Target, a NIPSNAP family protein from Enterobacterales: MPNVIEVLQYTLNPGTGDAFHSVMKCQSVPLHTSCGINVLRFGNSLHDNDNYYLVREFENLAKMEAVLAQFYADSRWREGPRSEIISMIQESHRVVMSGDLPIA

Starting nanobody, numbered sequentially along its chain: QVQLQESGGGLVQAGGSLRLSCTTSGLIFLIQQLSWFRQAPGEEREFVGAISVYFGVTDYADSVKGRFTISRDNAKNTFYLQMNSLKTEDTAVYYCAASEGWRKMYSVNPDYWGQGTQVTVSS

The predicted pose of the binder on its target:
């Protein structure tokens, strides 16, 4: 029954944090929403503007894989923000957790 | 935990082709990058090529560009190394590897490794 939450961390090229956020806010995240993907949070880290987080929610692990594969194959992403987003990311890390994890 | 298993290695004549397979299992949702490395006797393990899982960005070592191609079959949790125009210097143990992180440049320390499969190219 619990959904799954994916937390992505991106290390960006130095000095690109504001440009990256603009593309996320104006293009990529709205496209996520139009594709039915629930984006819980996104933004620049308070300690490092070139460190970026994206938090997305999915029904389960199988849906996460299928929905993301479909999203990144969508022509609106490939012909829209893809080139600019990929150009600014140096590396990415991911944690996937249960949506109902208790706070201990 | 992600498990990787290579197959498809063997003996092939120079100029020939071979396709290696790598089947992934376990917590495969953790994987952001899939890669191939190789190691010849007495040499350090060297990067061959990689593909990012979601972005589909490929990268290859200069020594194999234009001859080797990485591809995926998501339905089978398998990715491939198609090796064409093989040379004797391609002789090595080939390893598939997986990373939970993705790095644009191919200097990545993989988190998971397969056991390796021998490729021997005879002249």
């Amino acid at each position: 029954m619990p959904n799954v939450i994916e937390v992505l961390q991106y290390t960006l090229n130095p000095g690109t944090g504001d440009a990256f956020h603009s593309v996320m806010k104006c293009q990529s995240v709205p496209l996520h929403t139009s594709c039915g993907i629930n984006v819980l949070r996104f933004g620049n880290s308070l300690h490092d503007n070139d460190n970026y987080y994206l938090v997305r929610e999915f029904e389960n692990l199988a849906k996460m894989e299928a929905v993301l594969a479909q999203f990144y194959a969508d022509s609106r992403w490939r012909e829209g923000p893809r080139s600019e987003i990929i150009s600014m990311i140096q590396e990415s890390h991911r944690v996937v957790m249960s949506g109902d994890l208790p706070i201990a | 935990q992600v498990q990787l298993q290579e197959s498809g290695g063997g003996l092939v004549q120079a100029g020939g082709s071979l396709r290696l397979s790598c089947t992934t299992s376990g917590l495969i949702f953790l994987i952001q990058q899939l890669s191939w490395f190789r190691q010849a006797p007495g040499e350090e393990r060297e990067f061959v090529g990689a593909i990012s899982v979601y972005f589909g960005v490929t990268d290859y070592a200069d020594s194999v560009k234009g001859r080797f191609t990485i591809s995926r079959d998501n339905a089978k949790n398998t990715f491939y190394l198609q090796m064409n125009s093989l040379k004797t210097e391609d002789t090595a143990v080939y390893y598939c590897a997986a990373s939970e992180g993705w790095r644009k440049m191919y200097s990545v320390n993989p988190d998971y490794w397969g056991q390796g499969t021998q490729v021997t190219v005879s002249s």

The site spans the target's helical residues L61 to Y72 and W77 to M88, plus I89 and the strand from Q90 to V96. All structures and outcomes here are computed, not measured.

The binder's I28, in CDR1, grazes the target's E65, while Y106 and V108 in CDR3 make no steady contact. Is I28→T/Y106→P/V108→R a gain, a loss or neutral for binding?

Prediction: a gain, and all three replacements stay. T28 hydrogen-bonds to the target's E65, R108 brushes its H93, and P106 stays clear. A hydroxyl plausibly suits glutamate better than a hydrocarbon does, but no single replacement can take the credit.

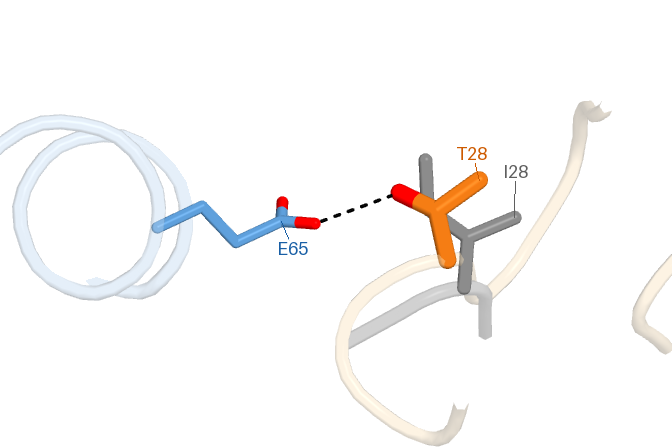
I28→T beside the target's E65, with the old side chain gray, the new one orange and the target blue. Dashes in these pictures mark polar contacts in a single prediction; the text counts only contacts that most of the models share.

The binder's P110, in CDR3, has no steady target contact. True or false: P110→A favors binding over the best design so far.

Prediction: false; it strongly disfavors binding. Alanine makes no steady contact either, so contacts offer no explanation. Proline's rigid ring may help shape the loop.

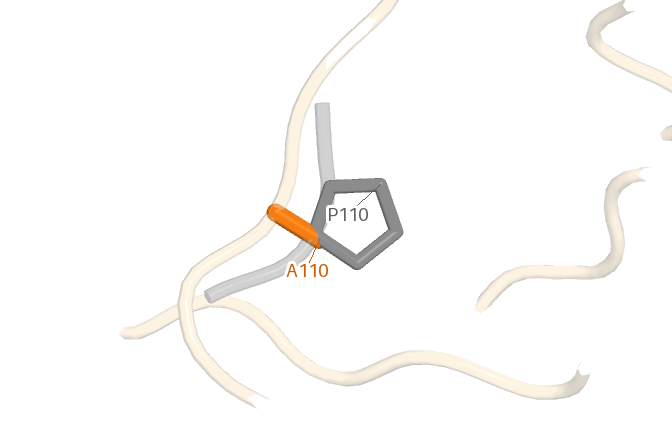
P110→A, with no target residue close enough to draw.

In CDR2, the binder's Y54 rests against the target's L68, A69 and Y72. How does Y54→H rate?

Prediction: harmful, most likely. Histidine hydrogen-bonds to the target's R94 but loses A69, and the binder's T28 loses its hydrogen bond. The smaller ring probably covers this hydrophobic patch less well.

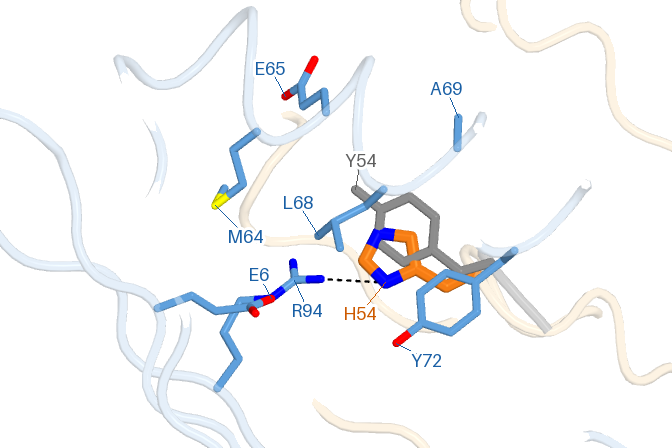
Y54→H among the target's L68, A69, Y72 and R94.

Besides Y54 on that patch, the binder has W102 against the target's I89 and S92, with a backbone hydrogen bond to S92, and R103 in a salt bridge with E91. What should we expect from Y54→G/W102→F/R103→G?

Prediction: much weaker binding. The variant has no reliable pose, so its contacts cannot be read. Removing two large side chains and shrinking another probably strips away too much support.

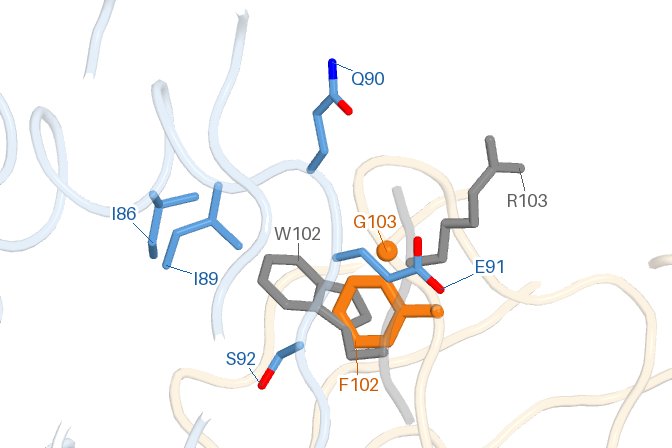
W102→F and R103→G near the target's I89, E91 and S92, with the variant laid onto the earlier design's pose.

The binder's G101, in CDR3, only skims the target's S92 and H93. Is G101→K a gain, a loss or neutral?

Prediction: a gain, and it is carried forward. Lysine lies against the target's E91 and H93 and forms a salt bridge with E91, the likely source of the benefit. The binder's Y54 also gains a hydrogen bond to the target's R94, although T28 and F29 give up some helix contacts.

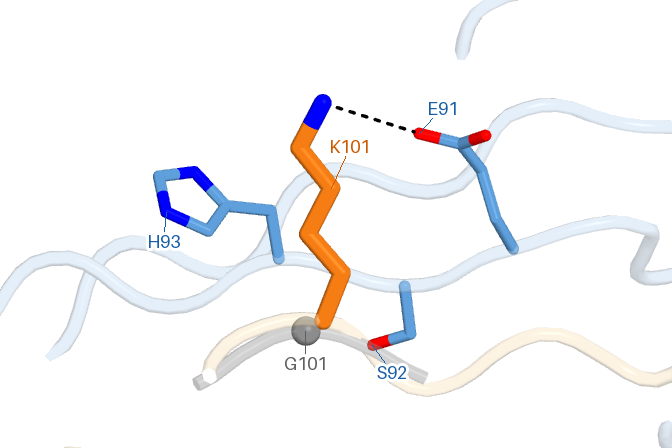
G101→K beside the target's E91, S92 and H93.

The binder's R103 also pairs with the target's E91. True or false: R103→Y favors binding.

Prediction: false; it disfavors binding. Tyrosine still touches E91 but has no charge for a salt bridge. Contact alone seems a poor substitute.

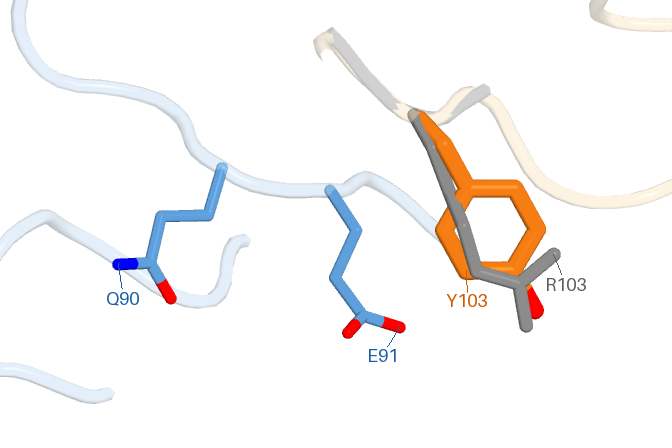
R103→Y near the target's Q90 and E91.

The binder's K104, in CDR3, hydrogen-bonds to the target's backbone at I86 and S87, and its own backbone bonds to that of Q90. How does K104→H rate?

Prediction: harmful, most likely. Histidine bonds to the target's backbone at I86 and I89, but the S87 and Q90 links disappear, as does the salt bridge from the binder's K101. Lysine's long, charged arm probably suits the carbonyls at this helix end better.

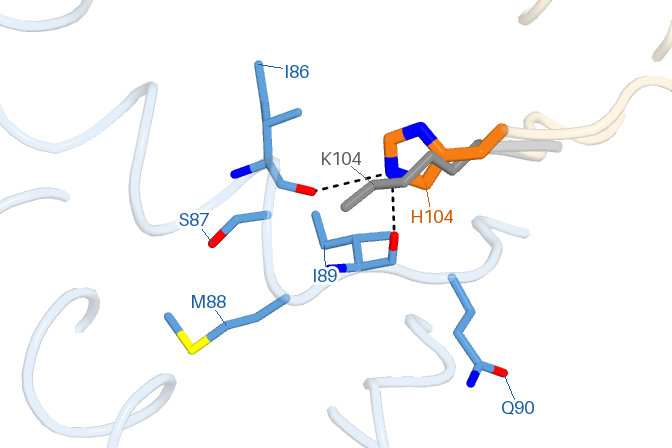
K104→H beside the target's I86 to Q90.

The binder's G56, in CDR2, grazes the target's R82, while K101 and R103 both pair with E91. What is the expected effect of G56→W/K101→H/R103→K?

Prediction: weaker binding. W56 makes a backbone hydrogen bond with the target's R82, H101 touches H93, and K103 touches E91. Both salt bridges are gone, even though lysine keeps the positive charge. That is a plausible cause, but the three effects cannot be separated.

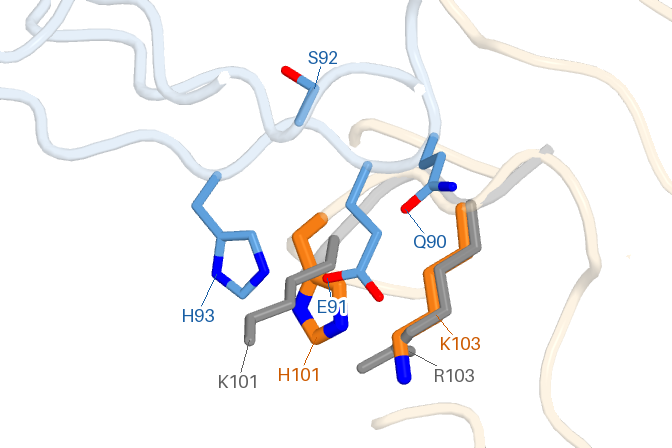
K101→H and R103→K along the target's Q90 to H93.

The binder's F55, in CDR2, nestles among the target's Y10, Y72, W77, I86 and I89, and makes a backbone hydrogen bond with R82. Is F55→Y a gain, a loss or neutral?

Prediction: about neutral, so F55 stays. Tyrosine keeps the target's Y72, W77, I86 and R82 but loses Y10 and I89. The pocket appears to accept either ring without rewarding the hydroxyl.

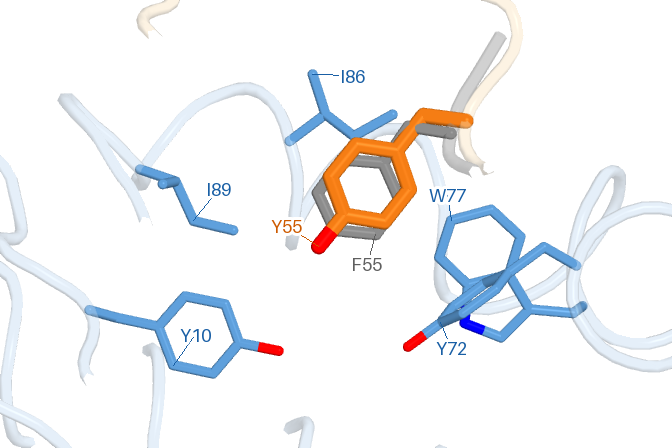
F55→Y among the target's Y10, Y72, W77, I86 and I89.

Back at the binder's K104, hydrogen bonds reach the target's backbone at I86, S87 and Q90. True or false: K104→P favors binding.

Prediction: false; it disfavors binding. Proline leans on the target's I89 and Q90 but makes none of those bonds. It has no donor in either side chain or backbone, which likely explains the loss.

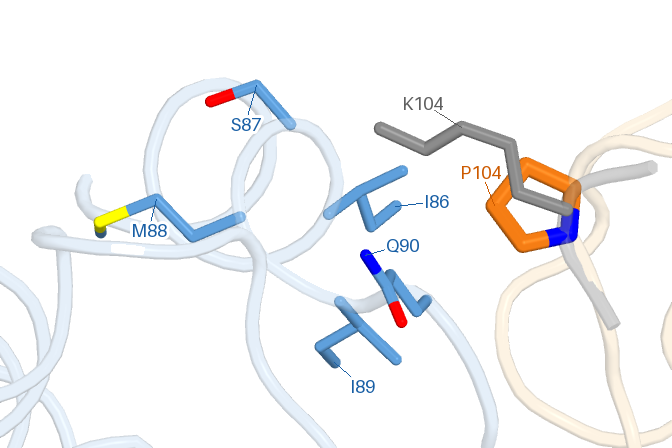
K104→P beside the target's I86 to Q90.

The binder's K101 touches the target's H93 and forms a salt bridge with E91. How does K101→Y rate?

Prediction: very harmful, most likely. Tyrosine only brushes the target's S92 and H93, much as glycine did, and the bridge is lost. This position seems to need charge rather than bulk.

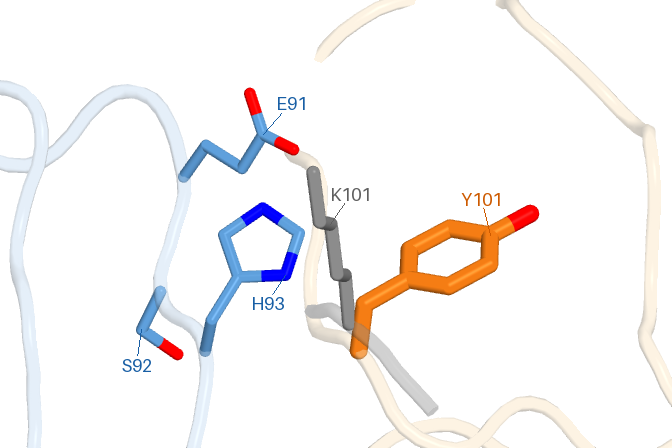
K101→Y near the target's E91, S92 and H93.

The binder's Y54 now hydrogen-bonds to the target's E65 and R94 while resting on L68, A69, Y72 and R94. What should we expect from Y54→W?

Prediction: weaker binding. Tryptophan touches all of these residues but makes neither hydrogen bond. Given the histidine result, tyrosine probably offers the better mix of ring size and polar tip.

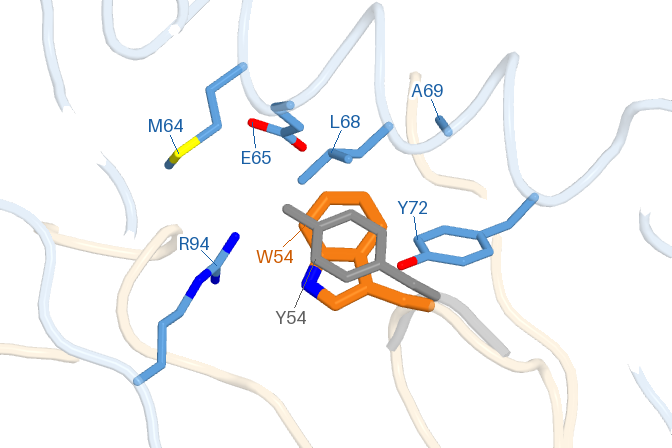
Y54→W among the target's E65, L68, A69, Y72 and R94.

The binder's S52, in CDR2, makes no steady target contact. Is S52→G a gain, a loss or neutral?

Prediction: a gain, and it joins the best design so far. Glycine makes no steady contact either, though the binder's W102 now touches the target's E91. The effect is presumably indirect, perhaps giving the loops room to settle.

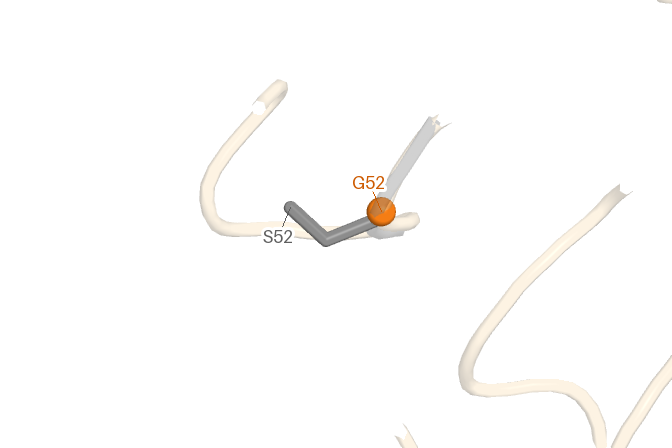
S52→G, with no target residue close enough to draw.

In this design the binder's R103 still forms its salt bridge with the target's E91. True or false: R103→D favors binding.

Prediction: false; it strongly disfavors binding. Aspartate puts a negative charge beside E91, and repulsion is the likely problem. The binder's W102 also loses that glutamate, and K104 loses its bonds to the target's I86 and I89.

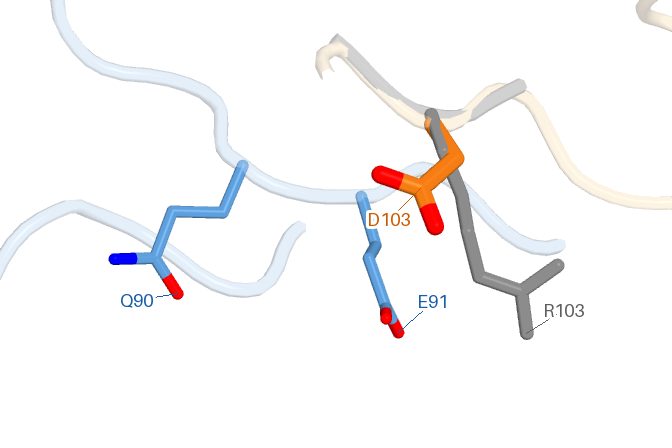
R103→D near the target's Q90 and E91.

Starting from the same salt bridge between the binder's R103 and the target's E91, how does R103→H rate?

Prediction: harmful, most likely. Histidine touches E91 without forming a bridge, probably because it is shorter and mostly uncharged.

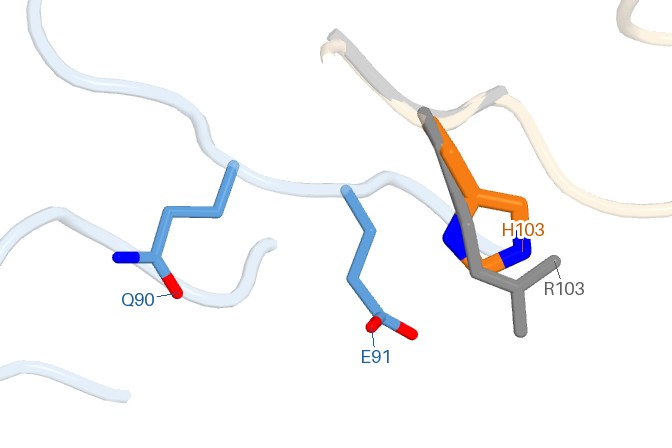
R103→H near the target's Q90 and E91.

The binder's F29, in CDR1, rests on the target's L61 and V96 and makes backbone hydrogen bonds with E65 and R94. Y54 lies against the target's L68, Y72 and R94, and F55 fills its pocket. What is the expected effect of F29→N/Y54→S/F55→Y?

Prediction: much weaker binding. N29 and S54 barely reach the target, while Y55 keeps most of the pocket and hydrogen-bonds to the target's Y10. Since F55→Y was about neutral alone, the two lost rings are the likelier cause, though their shares are unknown.

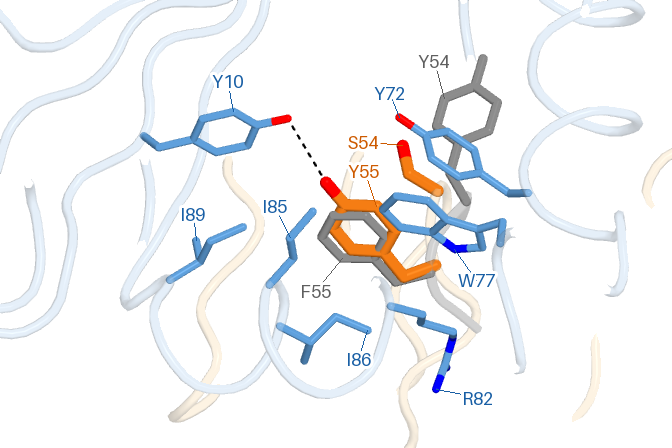
F55→Y and Y54→S near the target's Y10, Y72, W77, I86 and I89.

The best design overall carries I28→T/S52→G/G101→K/Y106→P/V108→R. It has a confidently modelled interface and is predicted to bind far better than the start.

Final sequence: QVQLQESGGGLVQAGGSLRLSCTTSGLTFLIQQLSWFRQAPGEEREFVGAIGVYFGVTDYADSVKGRFTISRDNAKNTFYLQMNSLKTEDTAVYYCAASEKWRKMPSRNPDYWGQGTQVTVSS

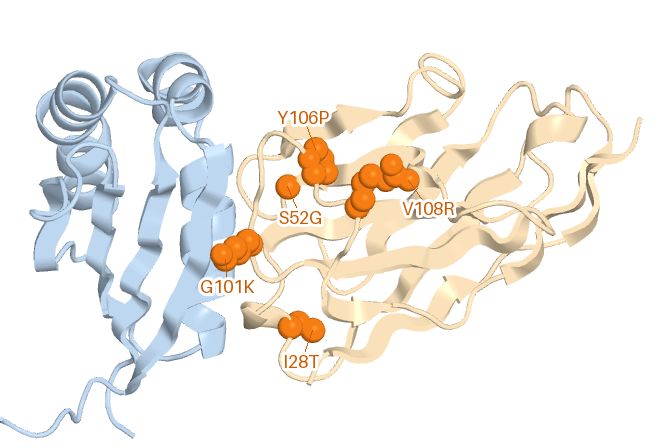
The final complex, with the target pale blue, the binder pale orange and the side chains that differ from the start as orange spheres.

For this target, the predictions favor aromatic rings on the hydrophobic surfaces: the binder's F29 on the target's L61 and V96, Y54 across L68, Y72 and R94, and phenylalanine or tyrosine at 55 in the pocket around W77. The binder's W102 lies along the target's I89 to S92, although it is never tested alone.

In CDR3, they favor long, positive side chains, with K101 and R103 paired to the target's E91 and K104 bonded to its backbone from I86 to Q90. Away from direct contact, they prefer glycine at binder position 52 and proline at 110. They argue against a smaller or bulkier ring at 54, against giving up the salt bridges or K104's hydrogen bonds, and especially against a negative charge facing the target's E91.